The target is a phage tail assembly protein from the Rhizobium/Agrobacterium group.

Target sequence: MPDIDFSDYEPLADGASSADHAGDAAGPRIEALEPTAGERSYVLLAPRRVDGEPLRRITLRALTQQDLDDVANGEIASRRLLLCRLAGLHPDIIRSLIWPDSEAIHQMFIDMLPDFLKD

Starting antibody Fv, with heavy chain (HC) and light chain (LC) each numbered sequentially: VH: EVQLQQSGAELVRPGALVKLSCKASGFDLIYFSIHWVKQRPEQGLEWIGRIFAPLDSTIYDPKFQGKASITADTSSNTAYLQLSSLTSEDTAVYYCARAVLQGDAWSFDYWGQGTSVTVSS VL: DIQMTQSPASLSVSVGETVTITCRASENIDDDLAWYQQKQGKSPQLLVYAASNLADGVPSRFSGSGSGTQYSLKINSLQSEDFGNYYCQHDGWRGKITFGGGTKLEIK

Modelled complex:
Amino acid sequence: MPDIDFSDYEPLADGASSADHAGDAAGPRIEALEPTAGERSYVLLAPRRVDGEPLRRITLRALTQQDLDDVANGEIASRRLLLCRLAGLHPDIIRSLIWPDSEAIHQMFIDMLPDFLKD
Amino acid sequence: EVQLQQSGAELVRPGALVKLSCKASGFDLIYFSIHWVKQRPEQGLEWIGRIFAPLDSTIYDPKFQGKASITADTSSNTAYLQLSSLTSEDTAVYYCARAVLQGDAWSFDYWGQGTSVTVSS
Amino acid sequence: DIQMTQSPASLSVSVGETVTITCRASENIDDDLAWYQQKQGKSPQLLVYAASNLADGVPSRFSGSGSGTQYSLKINSLQSEDFGNYYCQHDGWRGKITFGGGTKLEIK
Repeated sequence: MPDIDFSDYEPLADGASSADHAGDAAGPRIEALEPTAGERSYVLLAPRRVDGEPLRRITLRALTQQDLDDVANGEIASRRLLLCRLAGLHPDIIRSLIWPDSEAIHQMFIDMLPDFLKD
Repeated sequence: EVQLQQSGAELVRPGALVKLSCKASGFDLIYFSIHWVKQRPEQGLEWIGRIFAPLDSTIYDPKFQGKASITADTSSNTAYLQLSSLTSEDTAVYYCARAVLQGDAWSFDYWGQGTSVTVSS
Repeated sequence: DIQMTQSPASLSVSVGETVTITCRASENIDDDLAWYQQKQGKSPQLLVYAASNLADGVPSRFSGSGSGTQYSLKINSLQSEDFGNYYCQHDGWRGKITFGGGTKLEIK
């Protein structure tokens, strides 16, 4: 396969400095133009209160290539951890859900997974 | 008491279609996925697929794509397995089972009694 | 997809013996493994979930163990009612269920 060479890459003009990696080599600054694309939502039967704020809906963002790479390299070792990452929620929050809400969230998550993940 | 009551034995001819039922009592199908499992005579267990009715979500083993169709009727609390284009290889006992998520894994805590399907000319 | 290889395929043993049944996965399955018992002419029954947790009502002579790619079901002091077939089960990332090939446990 041909190598892809990024050595002469230039960031787009909208690259305002927002890098979390202060002091290291800059990569491109990337933003989602359609941040809700591919996401799925579920309204909880039994809402929770998390750190004083109501949680009534769980939204799973679309998977990215980085998510899949992290599964492949072992950084994300379980379905529960990947689910939590897509939800942006601490695992304790998922464990706090009543059973019907937990089942629905996990089934929704599975429906979002690509066909090439090993079963 | 949780129970899965399956429909009675079927004797059918090759090329026919059969629809098996699995009636749940003691729980609602809106809270659990229902799975179907095939067991040929003196053979092991083969997973066919499952339905999670609230999301209208079905998953099938590739071997059963086009052979099996899984549906549910939440008003009667009943799941169904339809098998089409029957051959002698479809002769088996068919089980339904309820799945429960404990930790990060689904397992089958309750099973139906099984339905025998015999495909004979 | 992930394959589950169960061994041995059959055992002939006496009451009172200790037996071990093994299930090997082709890849790390992170304890997503269950064990079932199926007695002659009956439906399967859950014995162990999440590799090592005994299901309600299962006698303590049963235990599950293992991690990664290798898992075992152990039956201490075998009883006459323990004869039958045993299956391991894994659920994959996309929800596909895979059973091991089974182990037939026969009375000697």

All structures and binding effects described here are predicted by computation, and none has been measured.

Does the variant with HC p.Phe52Lys and HC p.Asp104Asn retain less predicted affinity for the target than the starting sequence? Yes, far less, and both mutations are dropped. In the parent sequence, HC Phe52 in CDR-H2 rests against Glu103, Ala104 and Gln107 on a target helix. HC Asp104 in CDR-H3 hydrogen-bonds to the backbone of target Arg79 and Arg80. Lysine replaces a flat ring with a flexible, charged chain, while asparagine removes a negative charge beside two arginines. Either could be costly, but the variant has no reliable modelled pose and the two effects cannot be separated.

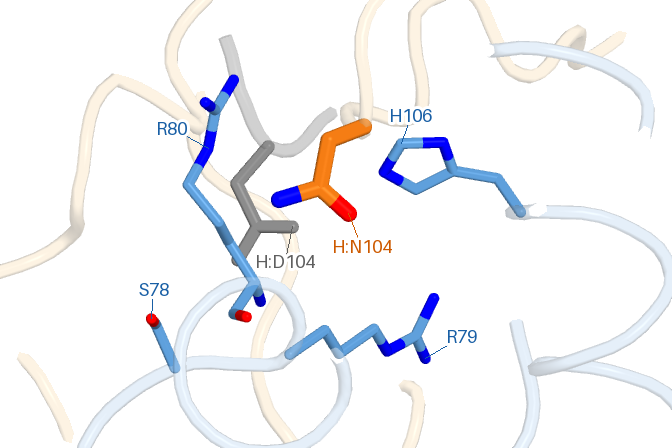
HC p.Asp104Asn near target Ser78, Arg79, Arg80 and His106, with the old side chain in gray, the new one in orange and target residues in blue. Dashes in these pictures mark polar contacts in a single prediction; the text follows the consensus of the predictions, so the two can differ.

Is predicted binding impaired by LC p.Arg94Ser? Yes, severely, so the parent sequence stands. LC Arg94 in CDR-L3 lies along the target's C-terminal tail, touching Asp115, Leu117 and Asp119 and forming a salt bridge with Asp119. Serine has neither the reach nor the charge to copy this, and no dependable complex emerges. The inference is that this particular parent relies on the arginine to hold the acidic tail.

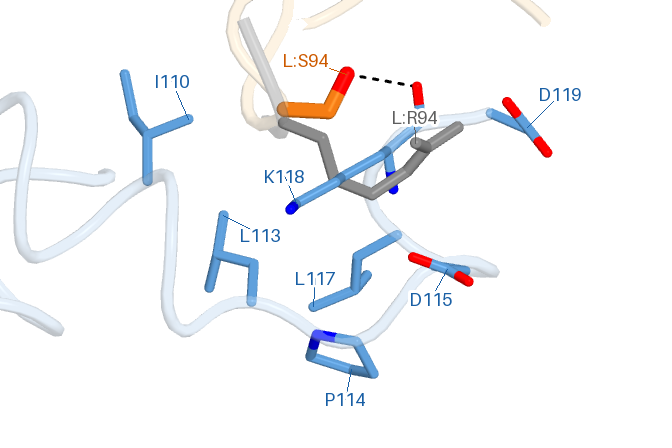
LC p.Arg94Ser beside target Ile110, Leu113, Pro114, Asp115, Leu117, Lys118 and Asp119.

Does HC p.Phe52His weaken the modelled interaction between the binder and the target? No, it is essentially unaffected, and the parent sequence is kept. Histidine covers the same target residues as phenylalanine: Glu103, Ala104 and Gln107. Small additions nearby, including a hydrogen bond from HC Ser33 to target Glu103, bring no clear benefit. A flat ring seems to suit this face of the helix even when it is more polar.

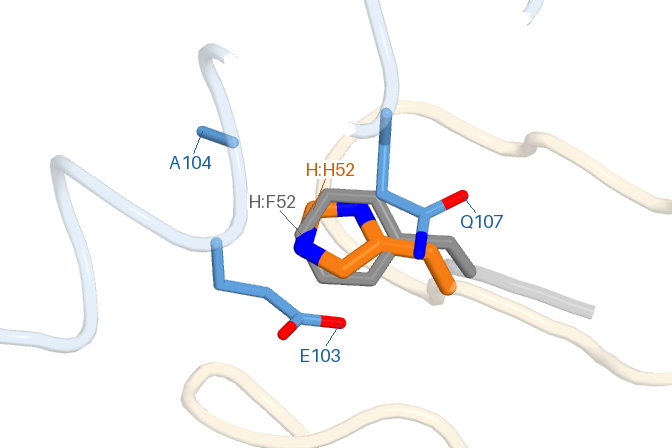
HC p.Phe52His against target Glu103, Ala104 and Gln107.

Does predicted binding rise after HC p.Phe52Leu and HC p.Leu101Tyr? No, it falls steeply, and neither mutation is kept. Leucine preserves hydrophobicity at HC position 52 but gives up the ring that lies on the target helix. HC Leu101 in CDR-H3 sits against target Trp99 and His106, where a bulkier tyrosine may not fit. With no trustworthy pose for the variant, either explanation remains possible.

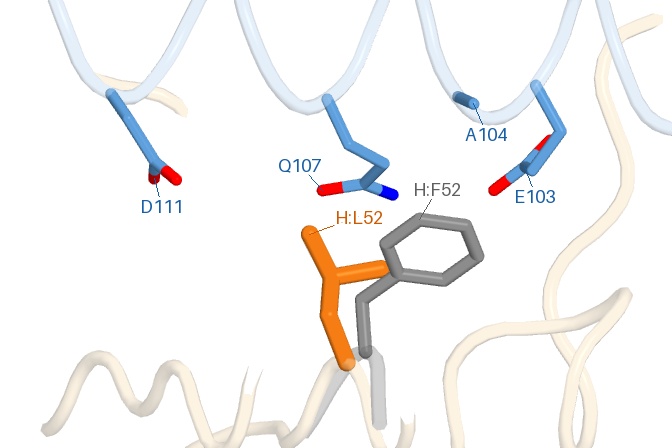
HC p.Phe52Leu, laid onto the parent's pose, with target Glu103, Ala104, Gln107 and Asp111.

Does the LC p.Gly95Leu variant retain less predicted affinity than the parent sequence? Yes, it retains less and is set aside. The backbone of LC Gly95 in CDR-L3 hydrogen-bonds to target Asp119. Leucine reaches target Ile110 instead, but that bond disappears, and neighbouring LC Arg94 no longer packs against target Leu117 and Asp119. Glycine probably permits a loop shape that fits the tail, and the new hydrophobic contacts do not make up for disturbing it.

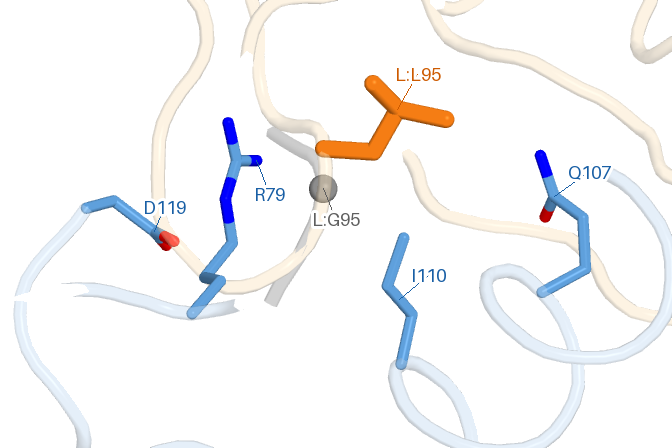
LC p.Gly95Leu among target Arg79, Gln107, Ile110 and Asp119.

Is predicted binding impaired by LC p.Asp91Gln? Yes, heavily, and the aspartate stays. LC Asp91 in CDR-L3 forms a salt bridge with target Arg79, a residue that CDR-H3 also grips. Glutamine can form hydrogen bonds, but it is longer and uncharged, and the variant yields no convincing pose. This single mutation suggests that an arginine enclosed between the two chains needs a well-placed negative partner.

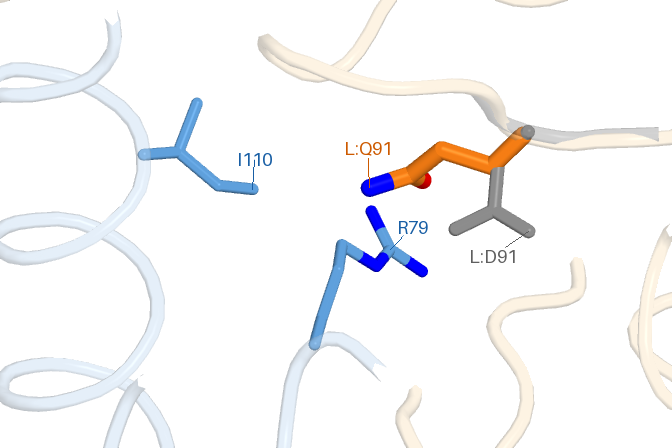
LC p.Asp91Gln, superimposed on the parent's pose, with target Arg79 and Ile110.

Does HC p.Gly103Tyr weaken the modelled interaction? No, it stays about the same, and the parent sequence carries on. HC Gly103 in CDR-H3 makes a backbone hydrogen bond to target Arg80, whereas tyrosine finds no lasting contact. Adjacent HC Asp104 also loses its bond to the backbone of target Arg79. These losses cost little, which suggests that the position has room for a large side chain but little for it to bind.

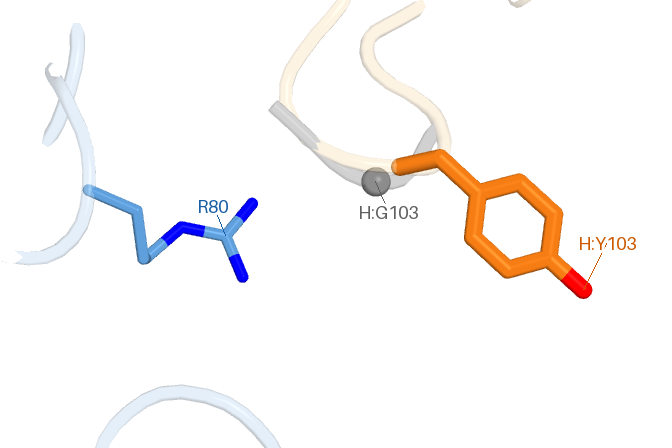
HC p.Gly103Tyr near target Arg80.

Does predicted binding rise after LC p.Asp32Gln? Yes, it rises, and this variant becomes the parent sequence. LC position 32 in CDR-L1 only grazes target Arg79, whether it holds aspartate or glutamine. The new contacts appear in CDR-L3, where LC Trp93 reaches target Ala77 and LC Arg94 reaches target Leu113. Removing a charge from an acidic stretch of CDR-L1 may help the neighbouring loop settle, but the mutated residue's own contacts do not explain the gain.

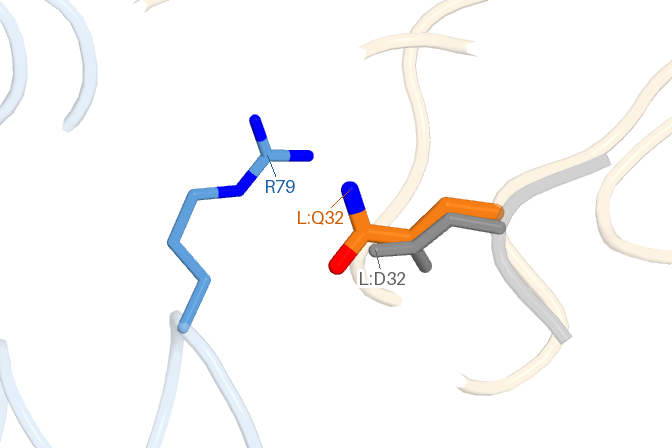
LC p.Asp32Gln near target Arg79.

Does the LC p.Asp30Ile variant retain less predicted affinity than this new parent sequence? Yes, it retains less, so the mutation is discarded. LC Asp30 in CDR-L1 only brushes target Ala77 and Ser78, while isoleucine packs against Ser78. LC Trp93, however, trades its contact with target Ala77 for one with Leu117, and HC Gly103 loses its bond to target Arg80. A branched hydrophobic residue may be a poor match for this polar edge, even though it makes closer contact.

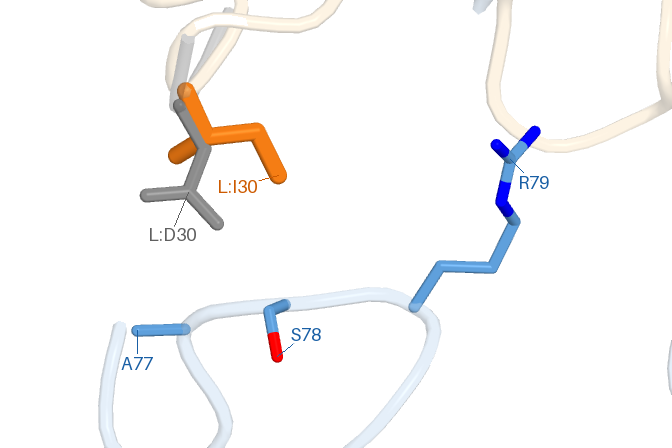
LC p.Asp30Ile beside target Ala77, Ser78 and Arg79.

Is predicted binding impaired by HC p.Trp106Ile? Yes, drastically, and the parent sequence is unchanged. HC Trp106 in CDR-H3 sits at the heart of the interface, touching target Arg79, Glu103, His106, Gln107 and Ile110 and donating a hydrogen bond to Glu103. Isoleucine offers neither a broad aromatic face nor a side-chain donor, and the complex cannot be modelled with confidence. Hydrophobicity alone appears insufficient in this partly polar site.

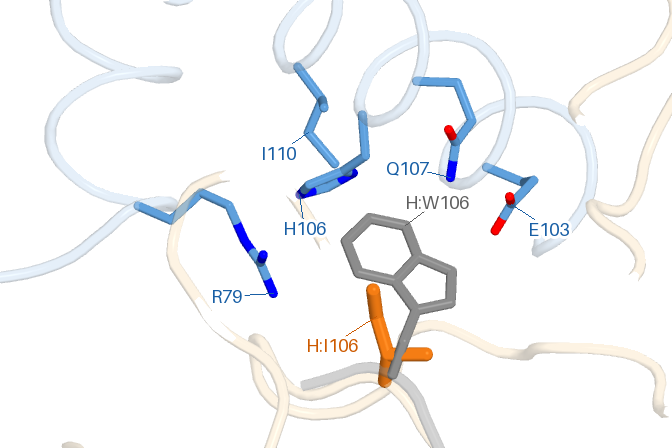
HC p.Trp106Ile among target Arg79, Glu103, His106, Gln107 and Ile110.

Do HC p.Ser33Gly and LC p.Arg94Asp together weaken the modelled interaction? Yes, greatly, and both are dropped. HC position 33 in CDR-H1 has little contact with the target as either serine or glycine. LC Arg94, by contrast, runs along target Leu113, Asp115, Leu117 and Asp119, whereas aspartate merely skims Ile110 and Leu113. The salt bridge to target Asp119 goes, as does the one between LC Glu27 and target Lys118. Repulsion from the acidic tail is a plausible cause, although the glycine may also contribute.

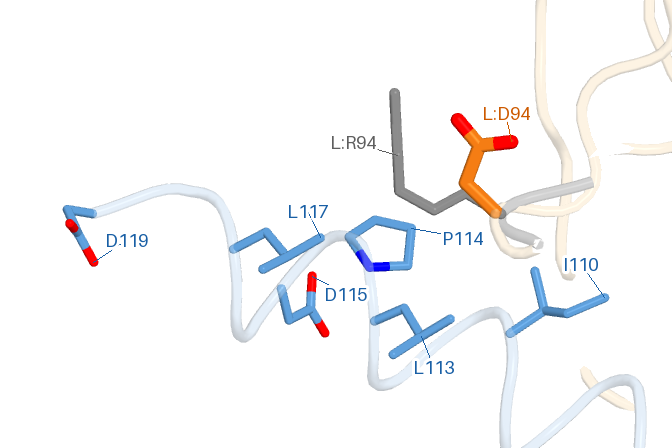
LC p.Arg94Asp beside target Ile110, Leu113, Pro114, Asp115, Leu117 and Asp119.

Does predicted binding rise after HC p.Trp106Tyr? Yes, it rises, and the mutation joins LC p.Asp32Gln in the parent sequence. Tyrosine touches fewer residues than tryptophan, but it still packs against target Arg79, Glu103 and Ile110, and it hydrogen-bonds to Gln107 as well as Glu103. The target's tail also rearranges: Lys118 leaves LC Glu27 and forms a backbone hydrogen bond with LC Trp93. Given the result with isoleucine, the site seems to favor an aromatic ring with a polar group. Tyrosine's hydroxyl, able to both donate and accept, may be the better match.

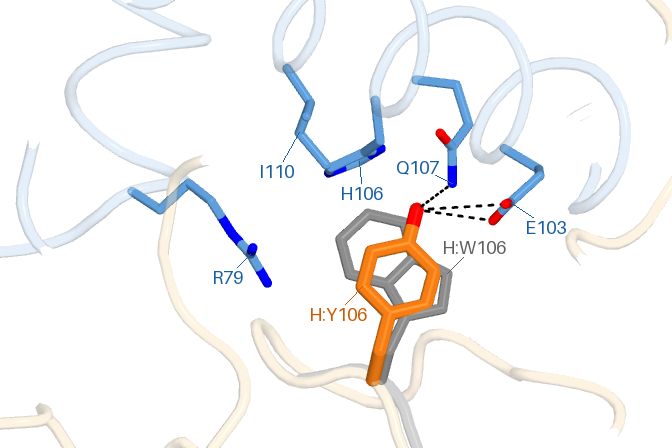
HC p.Trp106Tyr among target Arg79, Glu103, His106, Gln107 and Ile110.

Does the HC p.Asp104Tyr variant retain less predicted affinity than the updated parent sequence? Yes, far less, and it is not carried forward. In this parent, HC Asp104 hydrogen-bonds to the backbone of target Arg79 and Arg80 and forms a salt bridge with Arg79. Tyrosine keeps the bond made by its own backbone and leans on Arg80, but those side-chain links vanish. New light-chain bonds to target Asp119 do not compensate. A small carboxylate probably suits the exposed backbone amides and positive charge here, which also fits the loss in the earlier asparagine-containing variant.

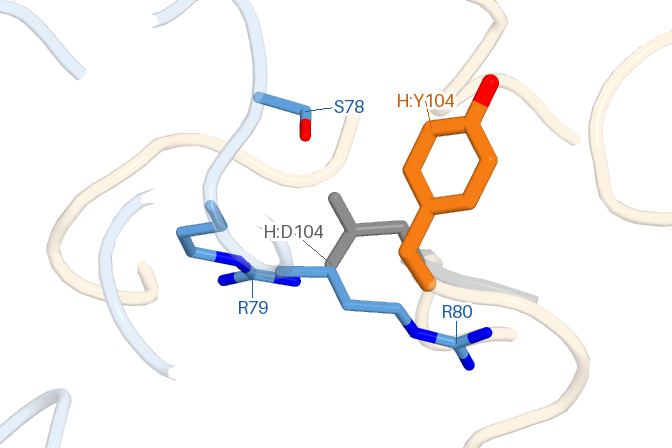
HC p.Asp104Tyr against target Ser78, Arg79 and Arg80.

Is predicted binding impaired by HC p.Ser33Asn with HC p.Phe52Ile? Yes, sharply, and neither is retained. HC Ser33 lies just at the edge of target Glu103 and Gln107, on the same patch that HC Phe52 covers. Asparagine adds bulk there and isoleucine removes the ring, leaving no credible pose. Every variant lacking a ring at HC position 52 has fared badly, but each has a second mutation, so the need for a ring remains an inference.

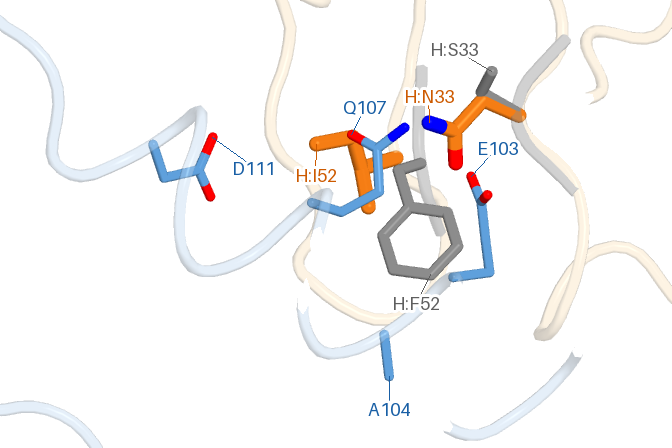
HC p.Phe52Ile and HC p.Ser33Asn, laid onto the parent's pose, with target Glu103, Ala104, Gln107 and Asp111.

Do HC p.Pro54Lys and LC p.Arg94Ser weaken the modelled interaction? No, it tightens, and both enter the parent sequence. HC Pro54 in CDR-H2 has no stable contact, whereas lysine reaches Tyr42 on a target strand. In this parent, LC Arg94 touches target Leu113, Pro114, Asp115 and Asp119 but already lacks its salt bridge. Serine covers less surface, yet hydrogen-bonds to Asp119 and to the backbone of Asp115. LC Trp93 gains a bond to target Arg79, while LC Gly95 loses its bond to Asp119.

The same serine is very damaging to predicted binding in the starting sequence. The rearranged tail may have made arginine dispensable, or the lysine may offset its loss. Neither mutation is tested alone in this parent, so the gain belongs to the pair.

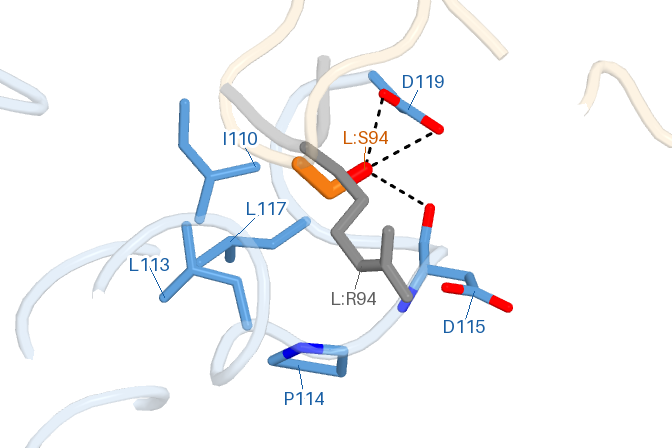
LC p.Arg94Ser beside target Ile110, Leu113, Pro114, Asp115, Leu117 and Asp119.

Does predicted binding rise after HC p.Gly103Asp and LC p.Lys96Arg? No, it stays flat, and the parent sequence is kept. Like tyrosine before it, aspartate at HC position 103 loses the backbone bond to target Arg80 and finds no steady partner, despite its complementary charge. In CDR-L3, LC Arg96 rests against target Asp119 just as lysine does. LC Trp93 also loses its backbone bond to target Arg79, with little apparent consequence.

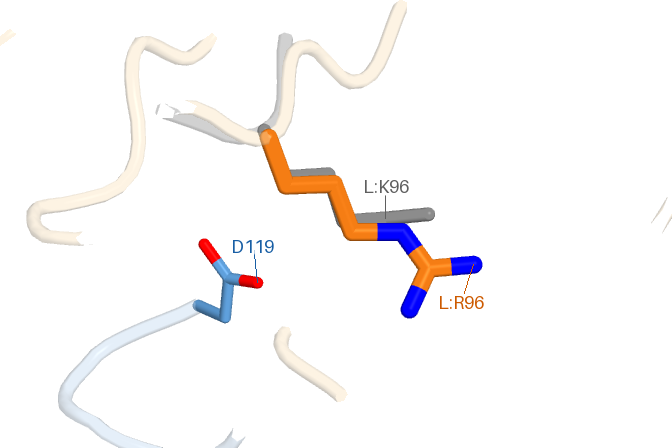
LC p.Lys96Arg next to target Asp119.

Does the variant with HC p.Ala53Pro and LC p.Lys96Arg retain less predicted affinity than the parent sequence? No, it retains about the same, and neither mutation is adopted. HC position 53 in CDR-H2 stays out of steady contact as alanine or proline, and LC Arg96 again reproduces lysine's contact with target Asp119. HC Tyr31 picks up a contact with target Leu45, to no clear advantage. Both pairings suggest that either long, basic side chain serves at LC position 96.

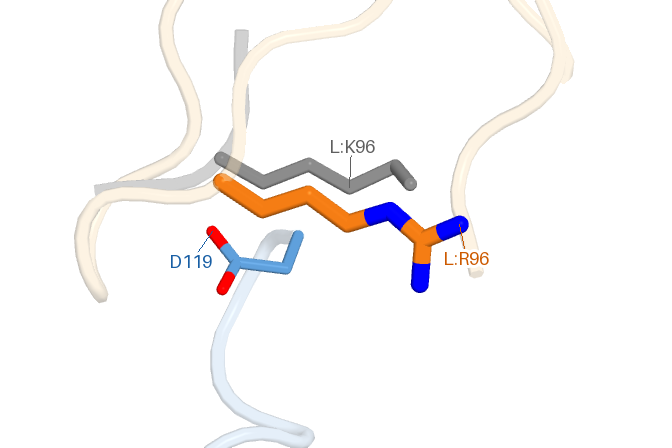
LC p.Lys96Arg alongside target Asp119.

Which design comes out best overall? It is the one carrying HC p.Pro54Lys, HC p.Trp106Tyr, LC p.Asp32Gln and LC p.Arg94Ser. It is predicted to bind far better than the starting sequence, with a confidently modelled interface.

Final sequence: VH: EVQLQQSGAELVRPGALVKLSCKASGFDLIYFSIHWVKQRPEQGLEWIGRIFAKLDSTIYDPKFQGKASITADTSSNTAYLQLSSLTSEDTAVYYCARAVLQGDAYSFDYWGQGTSVTVSS VL: DIQMTQSPASLSVSVGETVTITCRASENIDDQLAWYQQKQGKSPQLLVYAASNLADGVPSRFSGSGSGTQYSLKINSLQSEDFGNYYCQHDGWSGKITFGGGTKLEIK

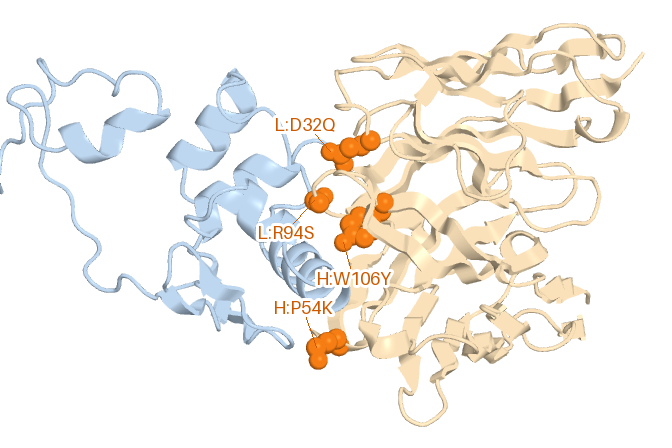
The whole final complex, with the target in pale blue, the binder in pale orange and the side chains that differ from the start as orange spheres.

What, then, does this target want from a binder? The predictions favor aspartates at HC position 104 and LC position 91 to hold target Arg79, with LC Trp93 packing alongside. Against the helix bearing target Glu103 and Gln107, they favor a hydrogen-bonding aromatic at HC position 106, preferably tyrosine, and probably a ring at HC position 52. HC Tyr31 and Phe32 cover target Trp99, while HC Arg50 and Ser57 engage target Asp111, though these positions are untested.

At the target's acidic tail, the predictions favor glycine at LC position 95 and a hydrogen-bond donor at LC position 94, with arginine or serine preferred according to the surrounding sequence. At the edges, they favor glutamine at LC position 32 and support lysine at HC position 54 when paired with LC Ser94. They argue against removing either key aspartate, placing isoleucine at HC position 106 or LC position 30, and probably against facing the tail with a negative charge at LC position 94.